# Editing a nanobody against Stenotrophomonas Cas2

Target, the CRISPR-associated endonuclease Cas2 from Stenotrophomonas: MALFLVSYDIIEGNSYDAIIDELKRLGAVRTQRSTYFASVTTDSAPGFLQHLKKFVDPEDRLMVIKLTEKPAHTVGLKGTNAWLEEHFG

Starting nanobody (VHH): QVQLVESGGGVVQTGDSLMLSCTVSGHTSSIYWAGWFRQTPRKQREFVAAITDTGVITIYGNSVKGRFTVSRDNAKNMVYLRMNSLKPEDTAVYFCAVTRNPRASVRTRDDYDYWGQGTQVTVSS

The site on Cas2 comprises Ala18, Arg25, Leu26, Gly47, Phe48, His51, Lys54 and Phe55 in helices, Val40 in a strand, and Thr41, Thr42 and Val56 in loops. The nanobody meets it with all three binding loops, CDR1, CDR2 and CDR3. Numbering is sequential along each chain and follows no antibody scheme.

Nothing here has been measured: every structure and every effect on binding is a computed prediction. Each variant is made from the reference, the best design so far, and compared with it.

## Y32G

Nanobody Tyr32, in CDR1, hydrogen-bonds to target His51 and rests against His51 and Lys54. Replacing it with glycine is predicted to diminish binding greatly. The variant has no reliable placement on Cas2, probably because ring contact and hydrogen bond disappear together.

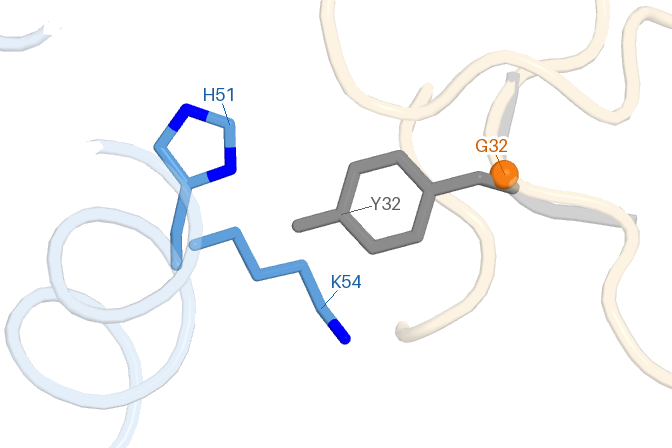
Y32G overlaid on the reference pose near target His51 and Lys54, with the old side chain gray, the new residue orange and the target blue. Dashes in these pictures mark polar contacts in a single prediction; the discussion ignores those that don't recur across predictions.

## Y32K, T52L, I57L and R103G

Along with Tyr32, three nanobody residues change. In CDR2, Thr52 grazes target His51, and Ile57 lies against Leu26, Val40, Phe48 and His51. In CDR3, Arg103 touches target Ala18 and Phe55 and hydrogen-bonds to the Lys54 backbone.

The combination ranks far worse, and its position is uncertain. Several well-connected residues are altered at once, so no single edit can be blamed.

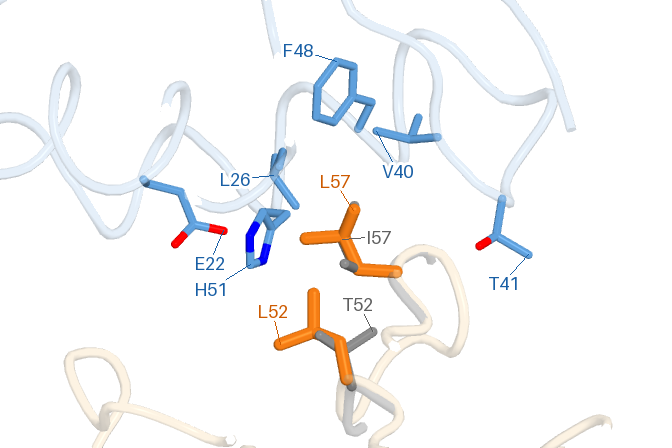
I57L and T52L overlaid on the reference pose, among target Leu26, Val40, Phe48 and His51.

## V56H

Nanobody Val56, in CDR2, makes a backbone-to-backbone hydrogen bond with target Thr42 and sits against Thr42 and Gly47. With histidine here, predicted affinity is essentially unchanged, and the reference stands.

His56 keeps those contacts and adds hydrogen bonds to target Thr41 and Thr42, while nanobody Ile57 loses touch with Leu26. Gains and losses may cancel.

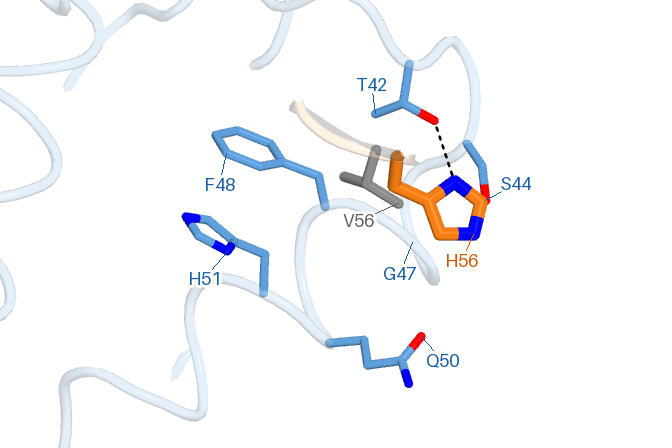
V56H beside target Thr42, Gly47, Phe48 and His51.

## A104I

Nanobody Ala104, in CDR3, only brushes target Arg25. Isoleucine in its place is inferior by the score.

The larger side chain still hardly reaches Arg25. Nanobody Val56 gains a backbone hydrogen bond to target Thr41 and Val106 meets Arg25, but Ile57 loses Leu26. The bulk may shift the loops without adding useful contact of its own.

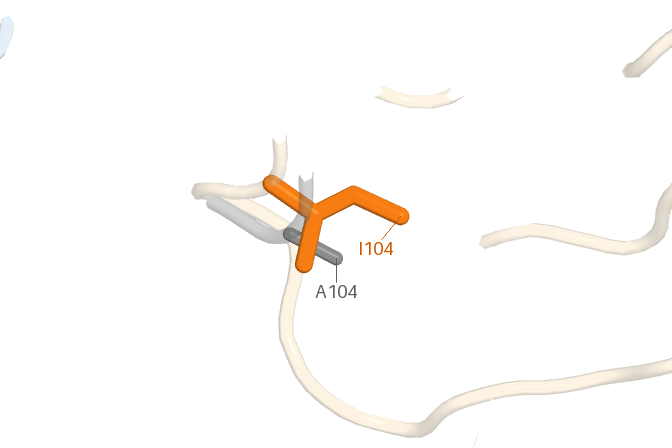
A104I, with no target residue near enough to be drawn.

## I59M

Nanobody Ile59, in CDR2, makes only glancing contact with target Arg25. The methionine variant ranks about level with the reference and is not kept.

Flexible Met59 settles against Arg25, but Trp33 in CDR1 loses its contact with target His51. Closer contact with Arg25 does not by itself bring a gain.

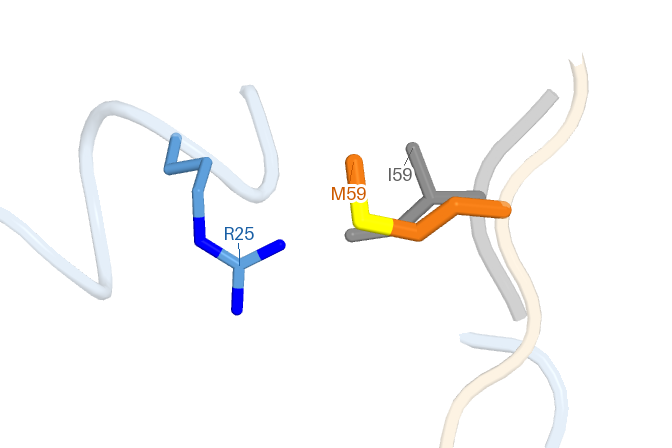
I59M next to target Arg25.

## Y32F

This edit removes only the hydroxyl from nanobody Tyr32, which bonds to target His51 and lies against His51 and Lys54. Predicted affinity falls sharply.

No dependable complex emerges, although the ring remains. The hydroxyl, and presumably its bond to His51, therefore appears important.

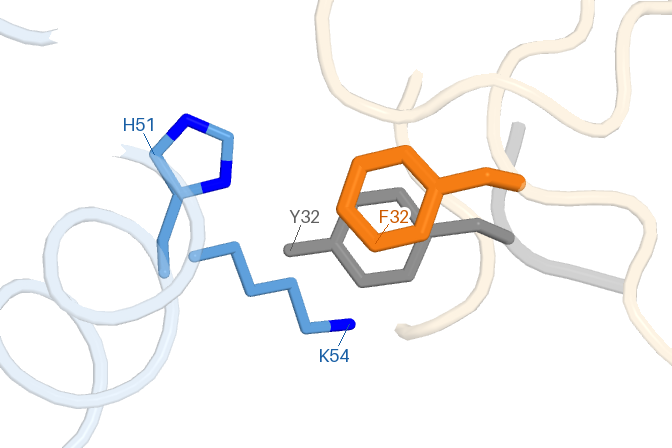
Y32F near target His51 and Lys54.

## I59V

Valine shortens nanobody Ile59, at the fringe of target Arg25, by one carbon. The variant is far inferior by the score and cannot be placed with confidence.

So faint an original contact does not explain so large a loss. A longer side chain may be needed to support the loop.

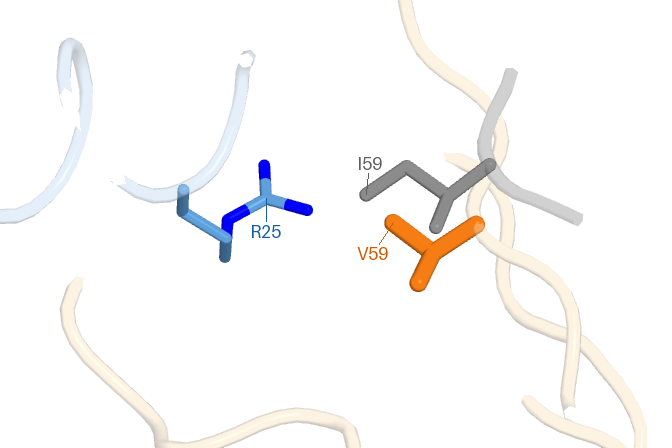
I59V next to target Arg25.

## W33L

Nanobody Trp33, in CDR1, lies against both target Arg25 and His51. Exchanging it for leucine is predicted to diminish binding severely.

The binding arrangement becomes uncertain. Leucine is hydrophobic too, but it probably cannot replace the broad, flat indole surface between these two residues.

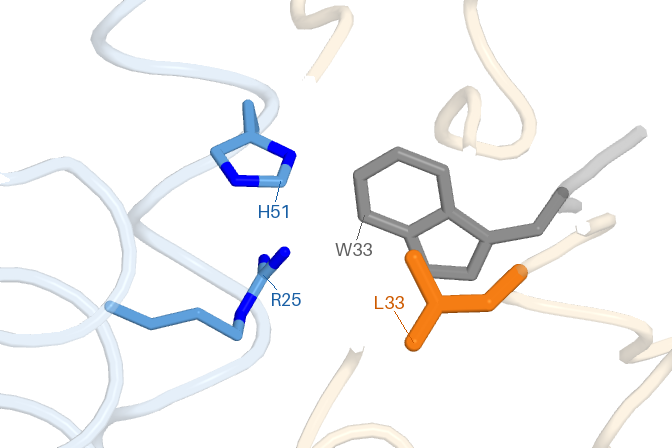
W33L with target Arg25 and His51.

## I59L

Leucine keeps the size of nanobody Ile59, which skims target Arg25, but moves the branch one carbon farther from the backbone. Predicted affinity rises, and this variant becomes the reference.

Leu59 lightly touches target Arg25 and Leu26. The backbone of nanobody Ala104 gains a hydrogen bond to Arg25, while Trp33 loses His51. Since methionine is neutral and valine much worse, the position seems sensitive to both length and shape, and leucine may let the neighboring loops seat better.

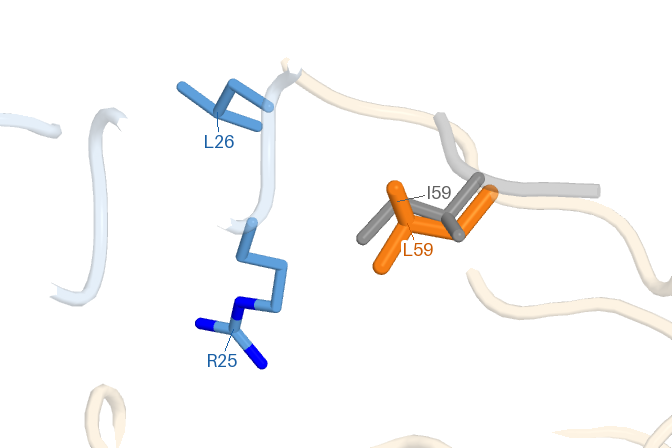
I59L beside target Arg25 and Leu26.

## G55L, V56L, T58I and A104E

In the nanobody, Gly55 grazes target Thr41, Val56 pairs with the Thr42 backbone, Thr58 hydrogen-bonds to Thr41 through both backbone and side chain, and Ala104 bonds to Arg25. With all four replaced, the design ranks far worse.

It has no trustworthy placement. Loss of the Thr58 hydroxyl and crowding in CDR2 are plausible causes, but these edits cannot be separated.

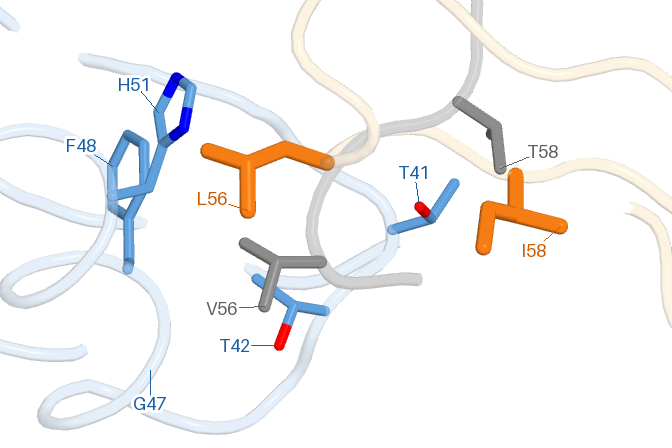
V56L and T58I near target Thr41, Thr42, Gly47 and His51.

## G55A

A methyl group is added to nanobody Gly55, which sits in CDR2 just within reach of target Thr41. The score hardly moves, so the reference is retained.

Ala55 touches Thr41 just as faintly. There seems to be room for the methyl, but little for it to do.

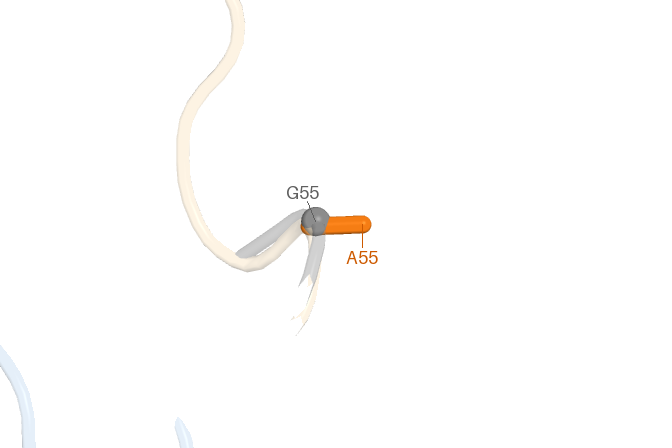
G55A, with no target residue close enough to appear.

## V56S

Small, polar serine replaces nanobody Val56, which bonds to the target Thr42 backbone and contacts Thr42 and Gly47. The edit is predicted to boost binding and joins I59L in the reference.

Ser56 keeps the backbone bond and the Thr42 contact but gives up Gly47, and nanobody Trp33 regains target His51. A small side chain may let the loops settle more comfortably. Histidine was tolerated, however, so size is not a strict limit.

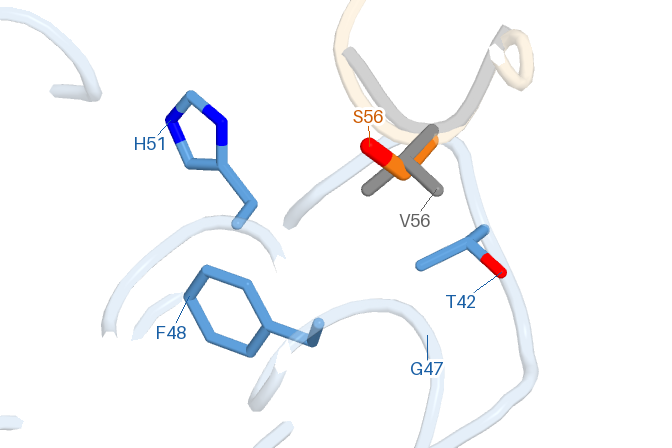
V56S near target Thr42, Gly47, Phe48 and His51.

## W33G

Glycine removes the entire side chain of nanobody Trp33, now resting on target His51. Predicted affinity falls steeply.

As with leucine, no convincing complex forms in the model. Both results suggest that the large aromatic ring is needed to fill this space.

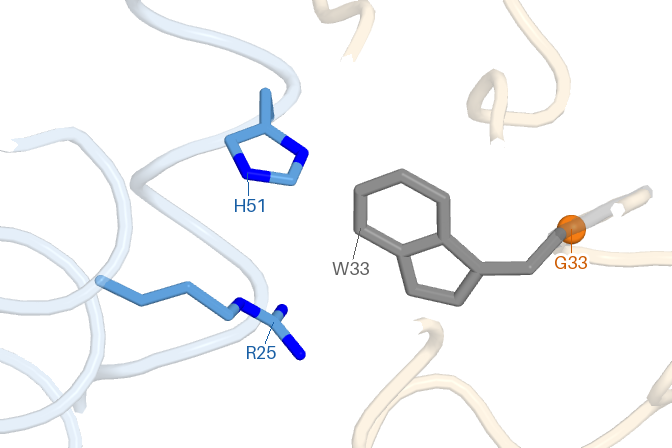
W33G overlaid on the reference pose, with target Arg25 and His51.

## G55E, S56I, L59I and A104S

Nanobody Gly55 borders target Thr41 and Ser56 pairs with Thr42, while Leu59 now lies against Arg25 and the Ala104 backbone bonds to it. The four edits together are far inferior by the score.

The nanobody's position is unresolved. This variant undoes one favorable edit and restores a branched side chain at 56, but the share of each change is unknown.

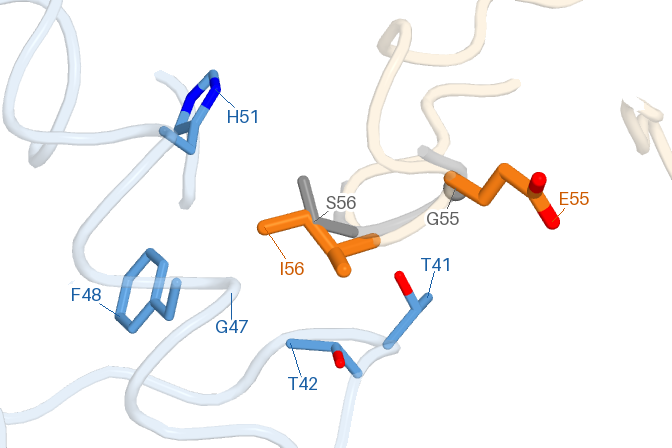
S56I and G55E near target Thr41, Thr42, Gly47 and His51.

## Y32R, S56E, R103G and S105P

These edits affect every nanobody loop. Tyr32 engages target His51 and Lys54, Ser56 pairs with Thr42, Arg103 contacts Ala18, Lys54 and Phe55, and Ser105 skims Arg25. The variant ranks far worse.

Again there is no reliable placement. Losing Tyr32 could be enough, judging by the single edits, so little can be concluded about the other three.

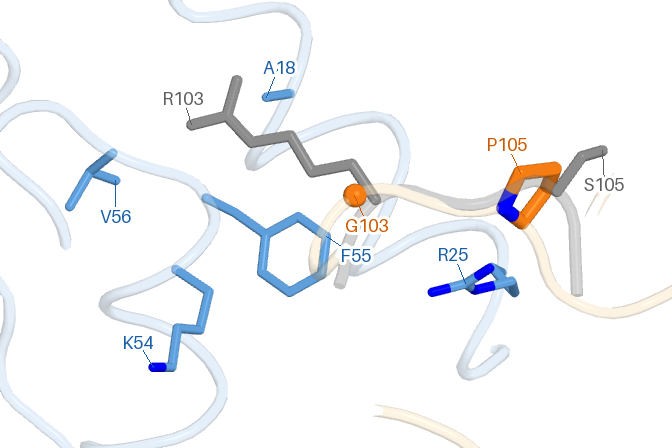
R103G and S105P overlaid on the reference pose, near target Ala18, Arg25, Lys54 and Phe55.

## G55A, S56A, S105G and V106I

In CDR2, nanobody Gly55 grazes target Thr41 and Ser56 bonds to the Thr42 backbone. In CDR3, Ser105 brushes target Arg25 and Val106 lies against it. The combination is superior by the score, and all four edits enter the reference.

Ala55, Ala56 and Ile106 keep their predecessors' contacts, while Gly105 gains a backbone hydrogen bond to Arg25. Glycine's flexibility may allow that approach, though no edit can be credited individually. G55A alone was neutral in an earlier reference.

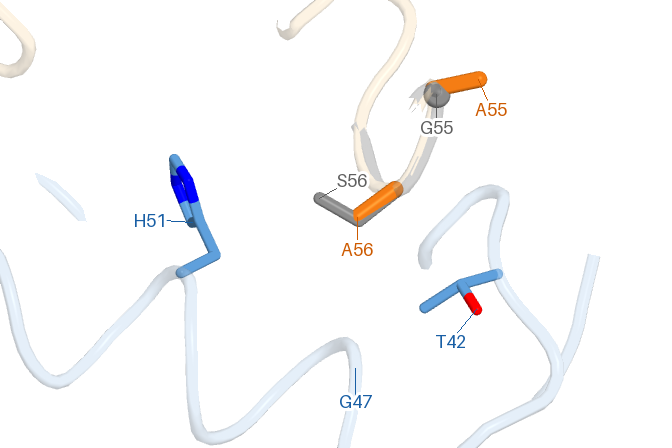
S56A and G55A near target Thr42, Gly47 and His51.

## Y32A

Alanine trims nanobody Tyr32, still bonded to target His51 and resting against His51 and Lys54, to a methyl group. Predicted affinity falls, and the tyrosine stays.

Ala32 makes no consistent contact with Cas2, though nanobody Asp53 gains a salt bridge to target Lys54. That bridge, or the edits accumulated elsewhere, may explain why the loss is milder than with glycine or phenylalanine.

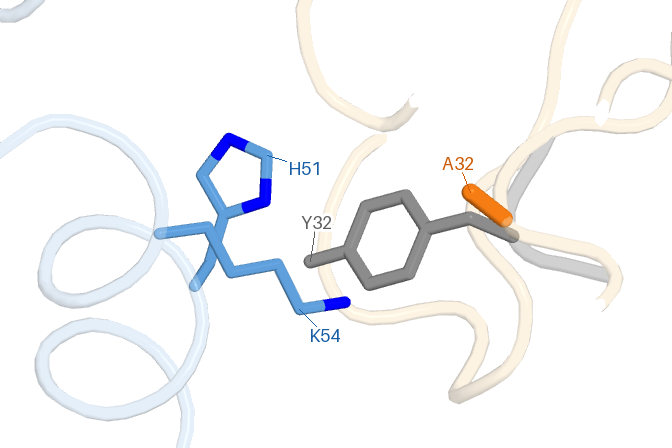
Y32A near target His51 and Lys54.

## The resulting design

The best design carries G55A, V56A, I59L, S105G and V106I. It ranks far better than the starting nanobody, and its interface is predicted with confidence.

Its sequence: QVQLVESGGGVVQTGDSLMLSCTVSGHTSSIYWAGWFRQTPRKQREFVAAITDTAAITLYGNSVKGRFTVSRDNAKNMVYLRMNSLKPEDTAVYFCAVTRNPRAGIRTRDDYDYWGQGTQVTVSS

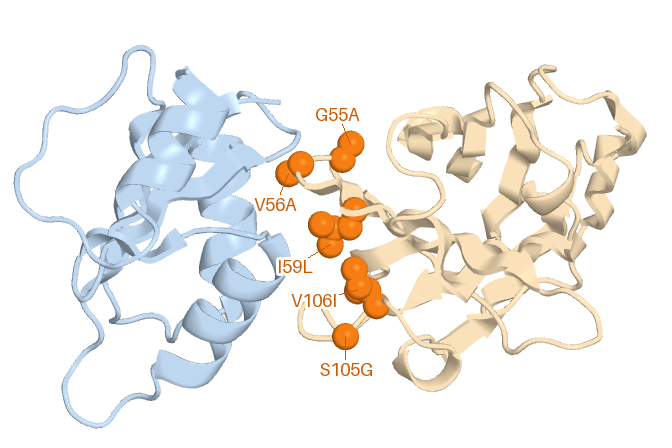
The whole complex, with Cas2 pale blue, the nanobody pale orange and the side chains that differ from the start as orange spheres.

## What this target asks of a binder

The predictions favor two aromatic residues in CDR1: Tyr32, with its hydroxyl bonded to target His51, and Trp33, lying against Arg25 and His51. Every replacement tried at either position ranks worse, even phenylalanine for tyrosine.

In CDR2, they favor serine or alanine at 56, with the backbone paired to target Thr42, and leucine at 59 beside Arg25. Glycine and alanine both suit 55. Hydrophobic Ile57 covers the target patch around Leu26, Val40 and Phe48, and polar Thr58 bonds to Thr41. Both were changed only in combinations, so the case for keeping them rests mainly on their contacts.

The same caution applies in CDR3 to Arg103, which reaches target Ala18, Lys54 and Phe55, and Pro102, which rests on Lys54 and was never edited. The favored loop continues with small Ala104 and Gly105, whose backbones bond to target Arg25, and hydrophobic Ile106 against that same residue.

The predictions argue against removing either CDR1 aromatic, shortening 59 to valine, enlarging 104 to isoleucine, or placing several bulkier side chains in CDR2 at once.